# Mutating a nanobody against SdhE

The target is the bacterial FAD assembly factor SdhE.

Target sequence: MNDLETDARRTLWRSRRGLLELDLLLPPFTRARYQLLDAAERAAYRALLEREDTEIWSWLQHRTTPDAPELLSIVEAILRFNTCAAQHAELN

Starting nanobody (the binder), numbered sequentially along its chain: QVQLVETGGGLVQAGGSLRLSCVASGGTSSINAVGWFRQAPGKERDFVAGILIRFGIIYYQDSVKGRFTISRDNAKNTVYLQMNSLKPEDTAVYYCKAGVRPSSNPSASYNVWGRGTLVTVSS

Structure prediction before any mutation:
């Protein structure tokens, strides 16, 4: 198993948070996109996963803004992935 | 505090259908996500399907795609799981789970579980 595969498996494990909202958004993105990211983007995602769950969720809702441009970029990538790849339901 | 009650479980023949309901009460405007999970005897509780409420995004475990459909009736605070083409391996206690973020204290986000409803699929 190469270093990227080892890193991807560890990162997938870390993307499972216990907060249901994040467990729906983060693991699918990690599984599908992480190994396609460049090294700087992967480092930004790993840094995002070091943050508290409520902070991450606040960013994903656009209630607050990450303190670094690379974190903001990866937040938007997570949202784009989930919006494009997942089936939508009407909110009522 | 948010409470969840599942209904609709029962005994059904393989190939049959059931519809589960997850009825939410208490601070339901604070619910951000609802998921269905299942637990067979001696196994871990596994994800089945989920919905992100405000985003309108739906997720399915691969083994149930095309057979199960999650849906929501906002007026009734109810999330459904329509289960078609049931197999004996679908036998489990089914739980609904909600992700809750109270507006008065956003740092107090939590999950809540229902008590579960048993689904038995006989061959």
């Amino acid at each position: 198993m190469n270093d990227l595969e080892t890193d991807a498996r560890r990162t997938l494990w870390r993307s499972r948070r216990g907060l249901l909202e994040l467990d729906l958004l983060l693991p699918p993105f990690t599984r599908a996109r992480y190994q396609l990211l460049d090294a700087a983007e992967r480092a930004a995602y790993r840094a995002l996963l070091e943050r508290e769950d409520t902070e991450i969720w606040s960013w994903l809702q656009h209630r607050t803004t990450p303190d670094a441009p690379e974190l903001l970029s990866i937040v938007e990538a997570i949202l784009r992935f989930n919006t494009c790849a997942a089936q939508h339901a009407e909110l009522n | 505090q948010v409470q969840l009650v599942e209904t609709g479980g029962g005994l059904v023949q393989a190939g049959g259908s059931l519809r589960l309901s997850c009825v939410a009460s208490g601070g339901t405007s604070s619910i951000n996500a609802v998921g269905w999970f299942r637990q067979a005897p001696g196994k871990e509780r596994d994800f089945v399907a989920g919905i992100l409420i405000r985003f309108g995004i739906i997720y399915y475990q691969d083994s149930v795609k095309g057979r199960f459909t999650i849906s929501r009736d906002n007026a009734k605070n109810t999330v459904y799981l329509q289960m078609n083409s049931l197999k004996p391996e679908d036998t489990a206690v089914y739980y609904c789970k909600a992700g809750v973020r109270p507006s008065s204290n956003p740092s107090a986000s939590y999950n809540v579980w229902g008590r579960g409803t048993l689904v038995t699929v006989s061959s």

All structures and binding effects here come from computer prediction, not laboratory measurement.

## 1. Gly35Asn

Problem: Compared with the starting design, does Gly35Asn improve predicted binding?

Solution: No, it declines sharply, and no reliable complex emerges. The binder's Gly35, in CDR1, only grazes target Leu20. There may be little room here for a side chain, especially a polar one beside leucine.

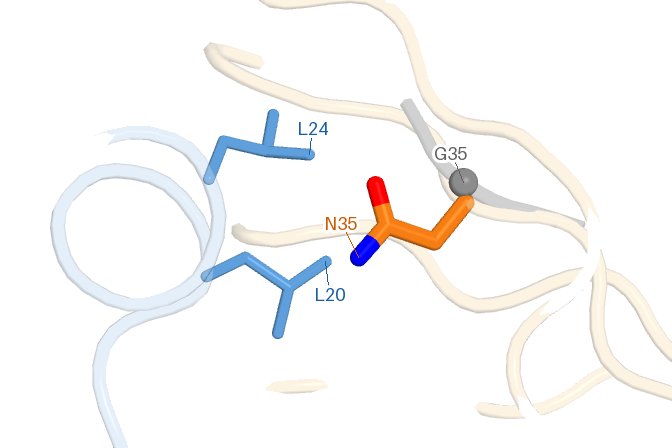
Gly35Asn near target Leu20 and Leu24, with old side chains gray, new ones orange and target residues blue. Dashes in these pictures mark polar contacts in a single prediction; the text goes by what most predictions agree on, which may be fewer bonds.

## 2. Ala108Gly + Asn111His

Problem: Is the Ala108Gly + Asn111His mutant a stronger predicted binder?

Solution: No, much weaker. In CDR3, Asn111 hydrogen-bonds to the target backbone at Gly18 and Leu20. Histidine keeps the Leu20 bond and rests against Leu19, but loses Gly18. Neither residue at 108 makes steady contact, though glycine could loosen the loop, so either mutation may be responsible.

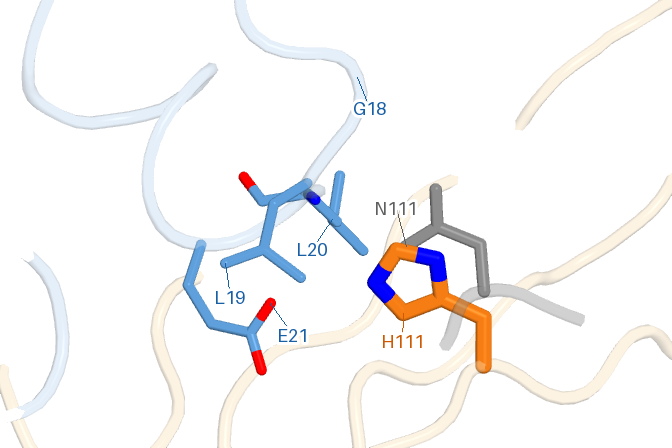
Asn111His beside target Gly18, Leu19 and Leu20.

## 3. Tyr59Phe

Problem: Would Tyr59Phe be expected to outcompete the working design?

Solution: No, it would plausibly lose. Tyr59, in CDR2, lies against target Leu24 and hydrogen-bonds to its backbone and to Asn82. Phenylalanine keeps the packing but, lacking the hydroxyl, loses those bonds. A new bond from binder Arg54 to target Gln61 apparently cannot compensate.

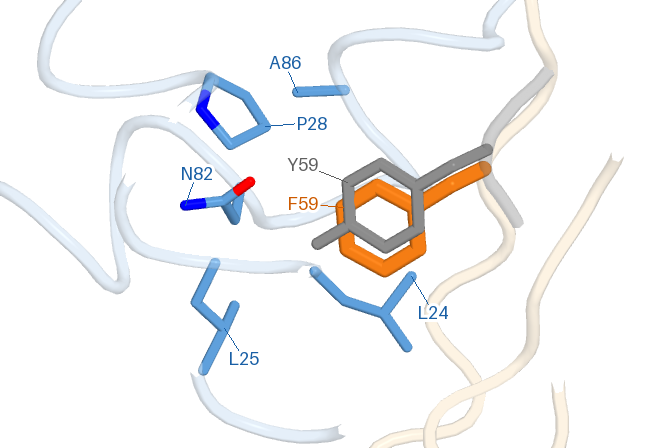
Tyr59Phe near target Leu24 and Asn82.

## 4. Gly99Asn

Problem: Does Gly99Asn improve modelled binding?

Solution: No, it falls steeply, and the nanobody cannot be placed with confidence. Gly99, in CDR3, brushes target Leu20 and Glu21. Asparagine may crowd them or disturb a backbone shape that glycine permits.

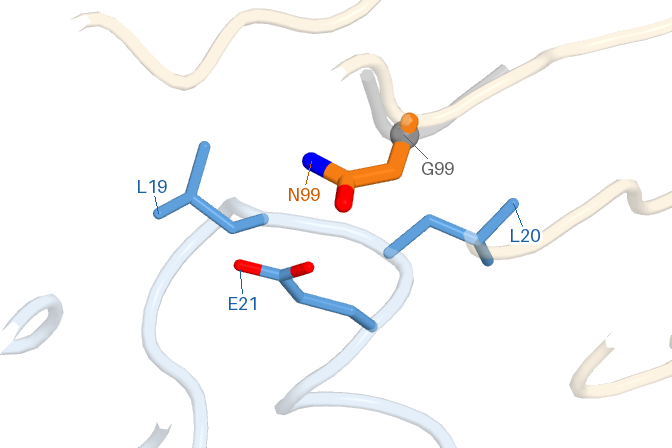
Gly99Asn near target Leu20 and Glu21.

## 5. Phe55Asp

Problem: Is Phe55Asp predicted to bind more strongly?

Solution: No, it is weaker. The CDR2 ring of Phe55 nestles against target Trp57 and Leu79, whereas aspartate finds no lasting contact. A short, charged side chain probably suits this hydrophobic patch poorly.

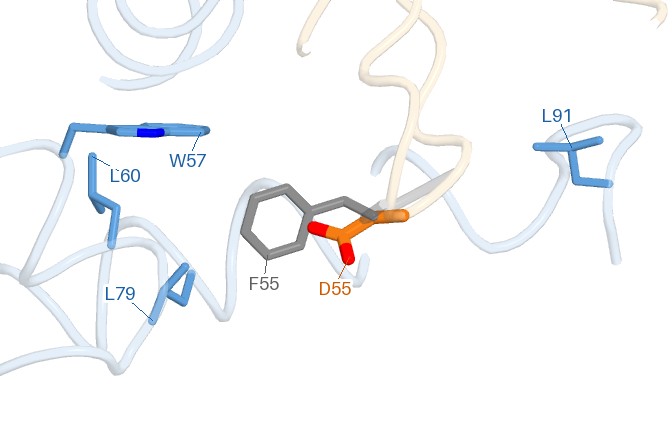
Phe55Asp near target Trp57 and Leu79.

## 6. Ala33Tyr

Problem: Would Ala33Tyr beat the working design in the predictions?

Solution: No, it would lose badly, yielding no trustworthy binding arrangement. Ala33, in CDR1, fits against target Leu20 and Glu21, in a space likely too tight for an aromatic ring.

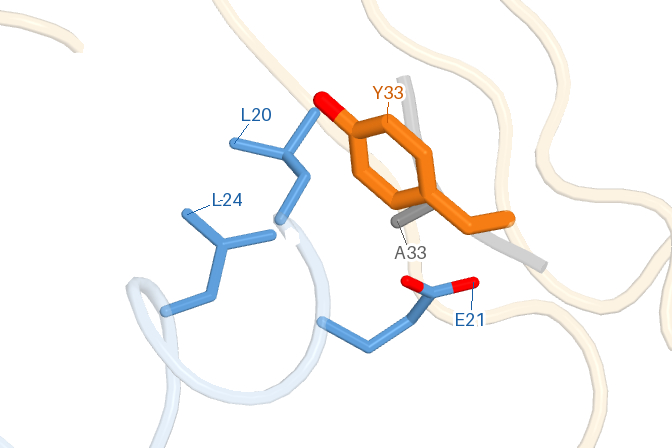
Ala33Tyr near target Leu20, Glu21 and Leu24.

## 7. Val100Thr

Problem: Does Val100Thr improve predicted binding?

Solution: Yes, and this mutant becomes the working design. Both residues at this CDR3 position only skim target Glu21, so contacts do not explain the gain. Threonine has a similar shape but is more polar, which might suit a charged neighbor.

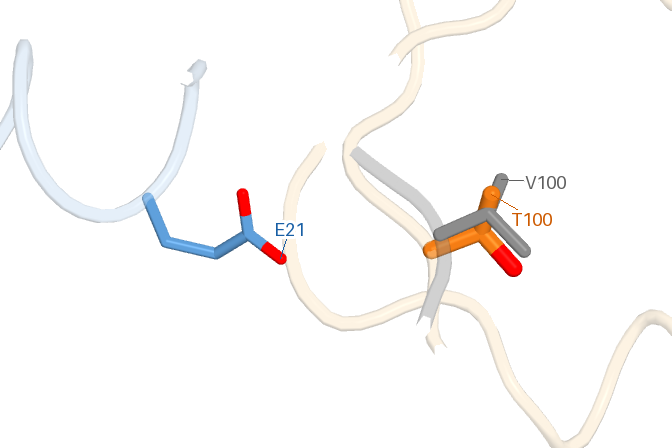
Val100Thr beside target Glu21.

## 8. Tyr59His

Problem: Is Tyr59His a stronger binder by prediction?

Solution: Yes, stronger, and it joins Thr100 in the working design. Like tyrosine, this CDR2 histidine packs against target Leu24 and Pro28 and hydrogen-bonds to the Leu24 backbone and Asn82. Binder Ala33 loses touch with target Glu21. Given the phenylalanine result, a hydrogen-bonding ring seems important, but the contacts leave histidine's advantage unexplained.

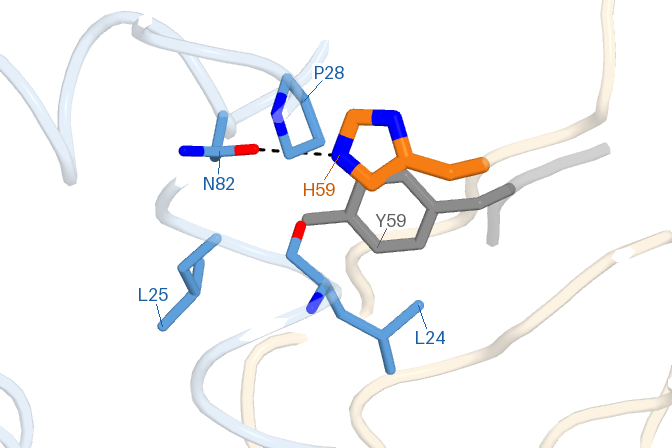
Tyr59His among target Leu24, Pro28 and Asn82.

## 9. Arg54Ser

Problem: Would Arg54Ser be expected to outcompete the working design?

Solution: No, it would fall far behind. Arg54, in CDR2, lightly touches target Gln61, while serine grazes Trp57. Binder Ala33 regains target Glu21, but binder Asn32 leaves target Trp57 and binder Ser109 loses its hydrogen bond to Glu21. The cost may therefore be indirect.

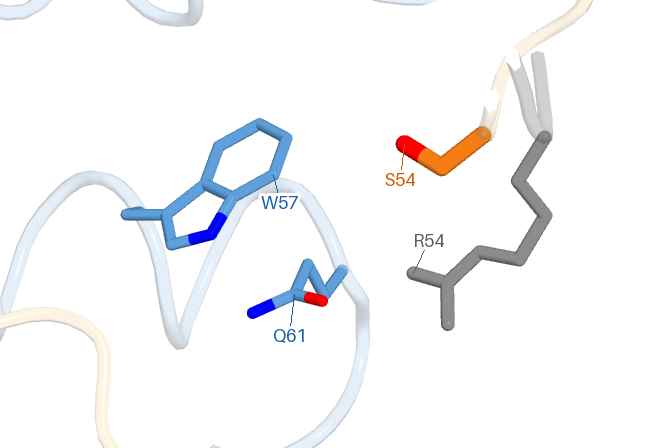
Arg54Ser near target Trp57 and Gln61.

## 10. Ala108Asp

Problem: Does Ala108Asp improve computed binding?

Solution: No, it drops greatly. Ala108, in CDR3, now sits at the edge of target Thr54 and Trp57. Aspartate makes no steady contact, and neighboring Ser109 loses its hydrogen bond to target Glu21. The charge may displace this stretch of loop.

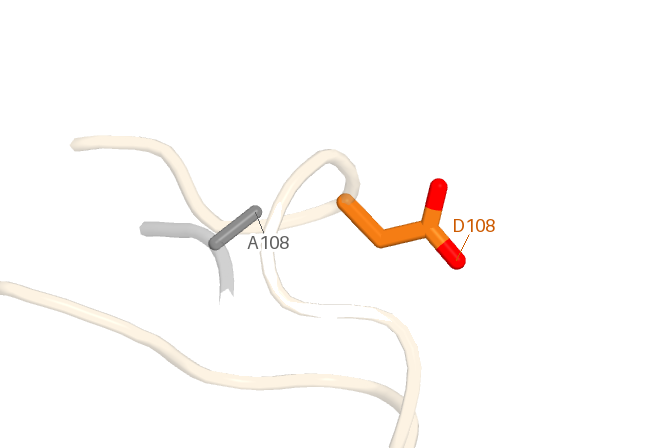
Ala108Asp, with the old binder overlaid on the new pose and no target residue close enough to draw.

## 11. Ser104Lys

Problem: Is Ser104Lys a stronger predicted binder?

Solution: No, it is about equal and is not kept. Neither residue at this CDR3 position holds a target contact, which probably explains the tolerance. Elsewhere, binder Ile58 gains a backbone hydrogen bond with target Gln87 and binder His59 meets target Ala86, without evident benefit.

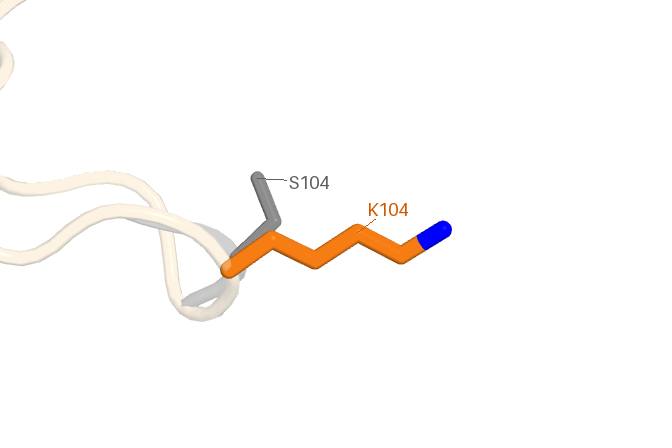
Ser104Lys, with no target residue close enough to draw.

## 12. Ser107Tyr

Problem: Would Ser107Tyr outcompete the working design in the model?

Solution: Plausibly not; they look evenly matched, and serine stays. In CDR3, Ser107 hovers near target Thr54, Trp57, Ser58, Gln61 and Arg63. Tyrosine settles against Ser58 and Arg63, suggesting that this largely polar patch accepts bulk without rewarding it.

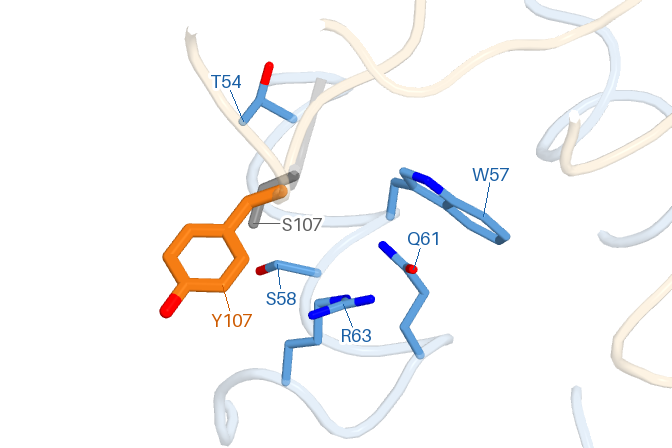
Ser107Tyr near target Ser58, Gln61 and Arg63.

## 13. Phe55Tyr + Tyr110Phe

Problem: Does Phe55Tyr + Tyr110Phe improve predicted binding?

Solution: No, it is on a par, and the pair is set aside. In CDR2, Tyr55 retains contact with target Leu79 and adds a hydrogen bond to the Leu60 backbone. In CDR3, Phe110 grazes target Leu19, where tyrosine had no steady contact. Binder Arg54 and Ile57 engage target Gln61 and Thr83 respectively, while binder Leu52 leaves target Leu24. The effects may be small or may cancel.

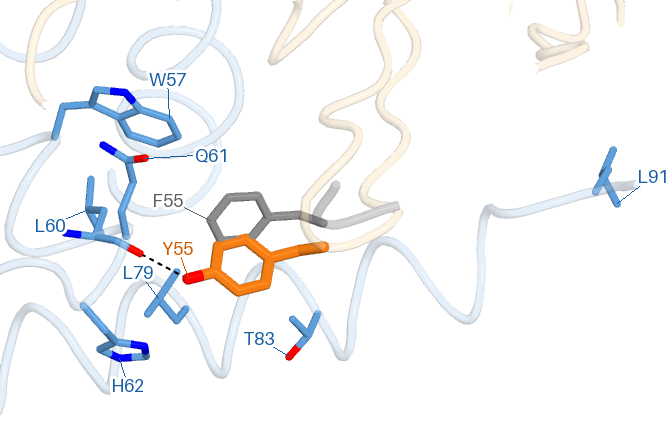
Phe55Tyr near target Leu60 and Leu79.

## 14. Arg54Gly

Problem: Is Arg54Gly expected to bind more strongly?

Solution: No, it is weaker. Glycine gives up this CDR2 position's light contact with target Gln61. Binder Ser109 gains packing with target Leu19 but again loses its bond to Glu21, even as binder Ala33 regains that residue. Both replacements suggest that arginine supports the wider interface.

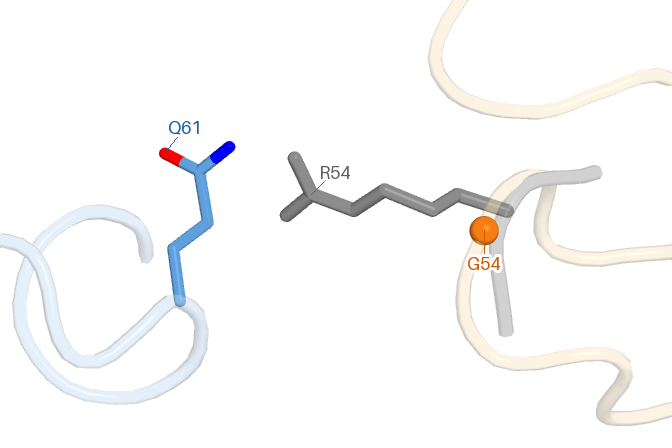
Arg54Gly beside target Gln61.

## 15. Val34Trp + Gly35Phe

Problem: Would Val34Trp + Gly35Phe be predicted to outcompete the working design?

Solution: No, it would lose heavily, with no dependable complex. Both original CDR1 residues just reach target Leu20. Large rings could obstruct the interface or disrupt the nanobody's core. Crowding would fit the Gly35Asn result, though the mutations cannot be separated here.

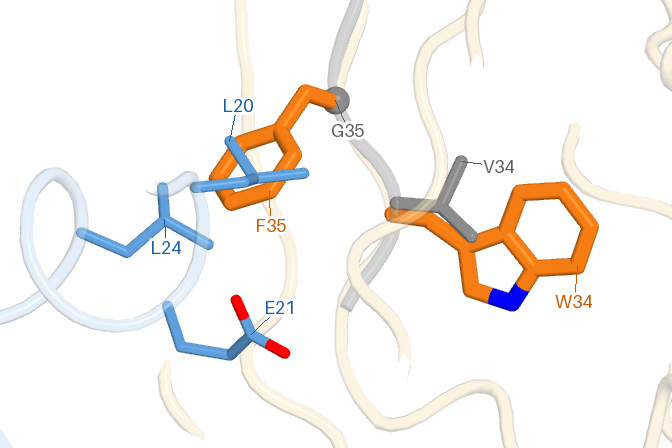
Val34Trp + Gly35Phe overlaid on the earlier design's pose, near target Leu20, Glu21 and Leu24.

## 16. Phe55Tyr + Ser107Asp

Problem: Does Phe55Tyr + Ser107Asp improve modelled binding?

Solution: Yes, and both mutations enter the working design. Tyr55, in CDR2, again contacts target Leu79 and bonds to the Leu60 backbone. Where serine only brushed the target, CDR3's Asp107 forms a salt bridge with Arg63, hydrogen-bonds to Gln61 and packs against Thr54, Ser58 and Arg63. Charge pairing is an attractive explanation, but neither mutation is tested alone.

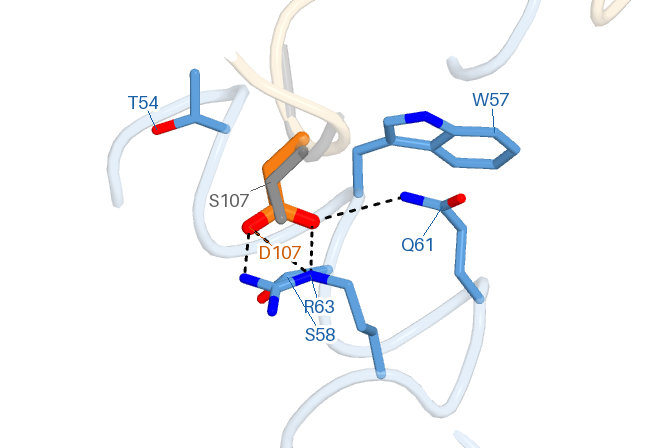
Ser107Asp among target Thr54, Ser58, Gln61 and Arg63.

## 17. Asp107Gly + Asn111Val

Problem: Is Asp107Gly + Asn111Val a stronger predicted binder?

Solution: No, far weaker. Gly107 loses the links to target Arg63 and Gln61, and Val111 merely grazes target Gly18 instead of bonding to the Gly18 and Leu20 backbone. Binder Pro106 leaves target Arg63, which now has the like-charged binder Arg101 nearby. Either CDR3 mutation could account for the drop.

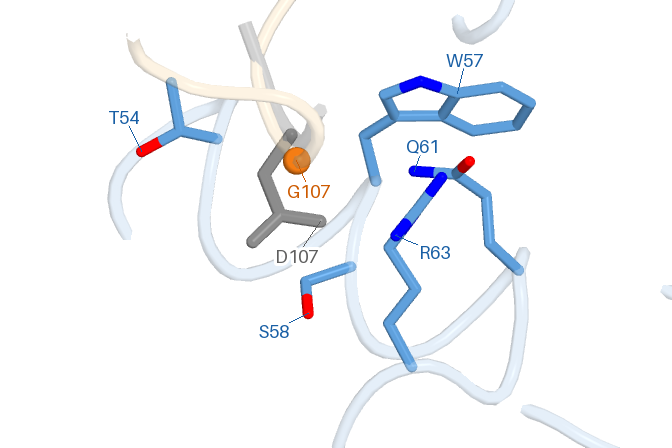
Asp107Gly near target Gln61 and Arg63.

## 18. Asn32Ala + Tyr55Thr

Problem: Would Asn32Ala + Tyr55Thr be expected to outcompete the working design?

Solution: No, it would plausibly lose. In CDR1, Ala32 still touches target Glu21 and Trp57 but lacks asparagine's hydrogen bond to Glu21. In CDR2, Thr55 seems too short to reach target Leu60 or Leu79. A new salt bridge from binder Arg101 to target Glu21 does not rescue the pair, whose separate costs are unknown.

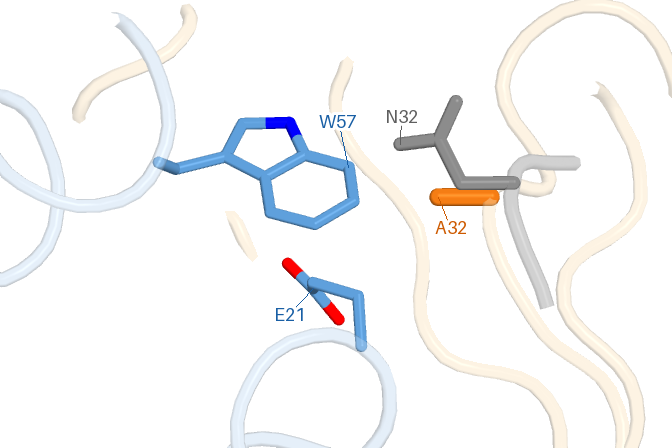
Asn32Ala beside target Glu21 and Trp57.

## What SdhE wants from a binder

The best design carries Phe55Tyr + Tyr59His + Val100Thr + Ser107Asp. It has a confidently modelled interface and is predicted to bind far better than the starting nanobody.

Final sequence: QVQLVETGGGLVQAGGSLRLSCVASGGTSSINAVGWFRQAPGKERDFVAGILIRYGIIHYQDSVKGRFTISRDNAKNTVYLQMNSLKPEDTAVYYCKAGTRPSSNPDASYNVWGRGTLVTVSS

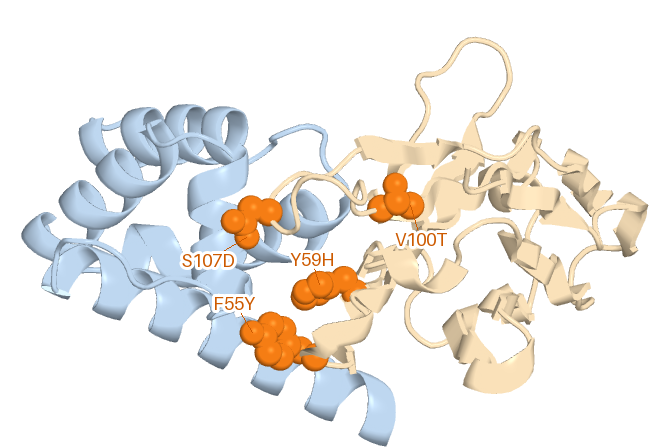
The final complex, with the target pale blue, the binder pale orange and the mutated side chains as orange spheres.

The predictions favor small binder residues at 33, 35 and 99, close to target Leu20 and Glu21, with threonine at 100. The binder's Phe37, Phe47 and Leu52 supply hydrophobic cover for target Leu20, Leu24 and Leu25.

In CDR2, they favor arginine at 54 near target Gln61, an aromatic ring at 55 against target Leu79, and a hydrogen-bonding ring at 59, preferably histidine, for target Leu24 and Asn82.

Polar partners complete the modelled interface: binder Asn32 and Ser109 for target Glu21, Asn111 for the target's Gly18 and Leu20 backbone, and Asp107 for target Gln61 and Arg63. Support for these comes from contacts and paired mutations, so it is less direct.

The predictions discourage bulk at binder positions 33, 35 and 99, shortening Arg54, aspartate at 55 or 108, and removing the hydrogen-bonding group at 59.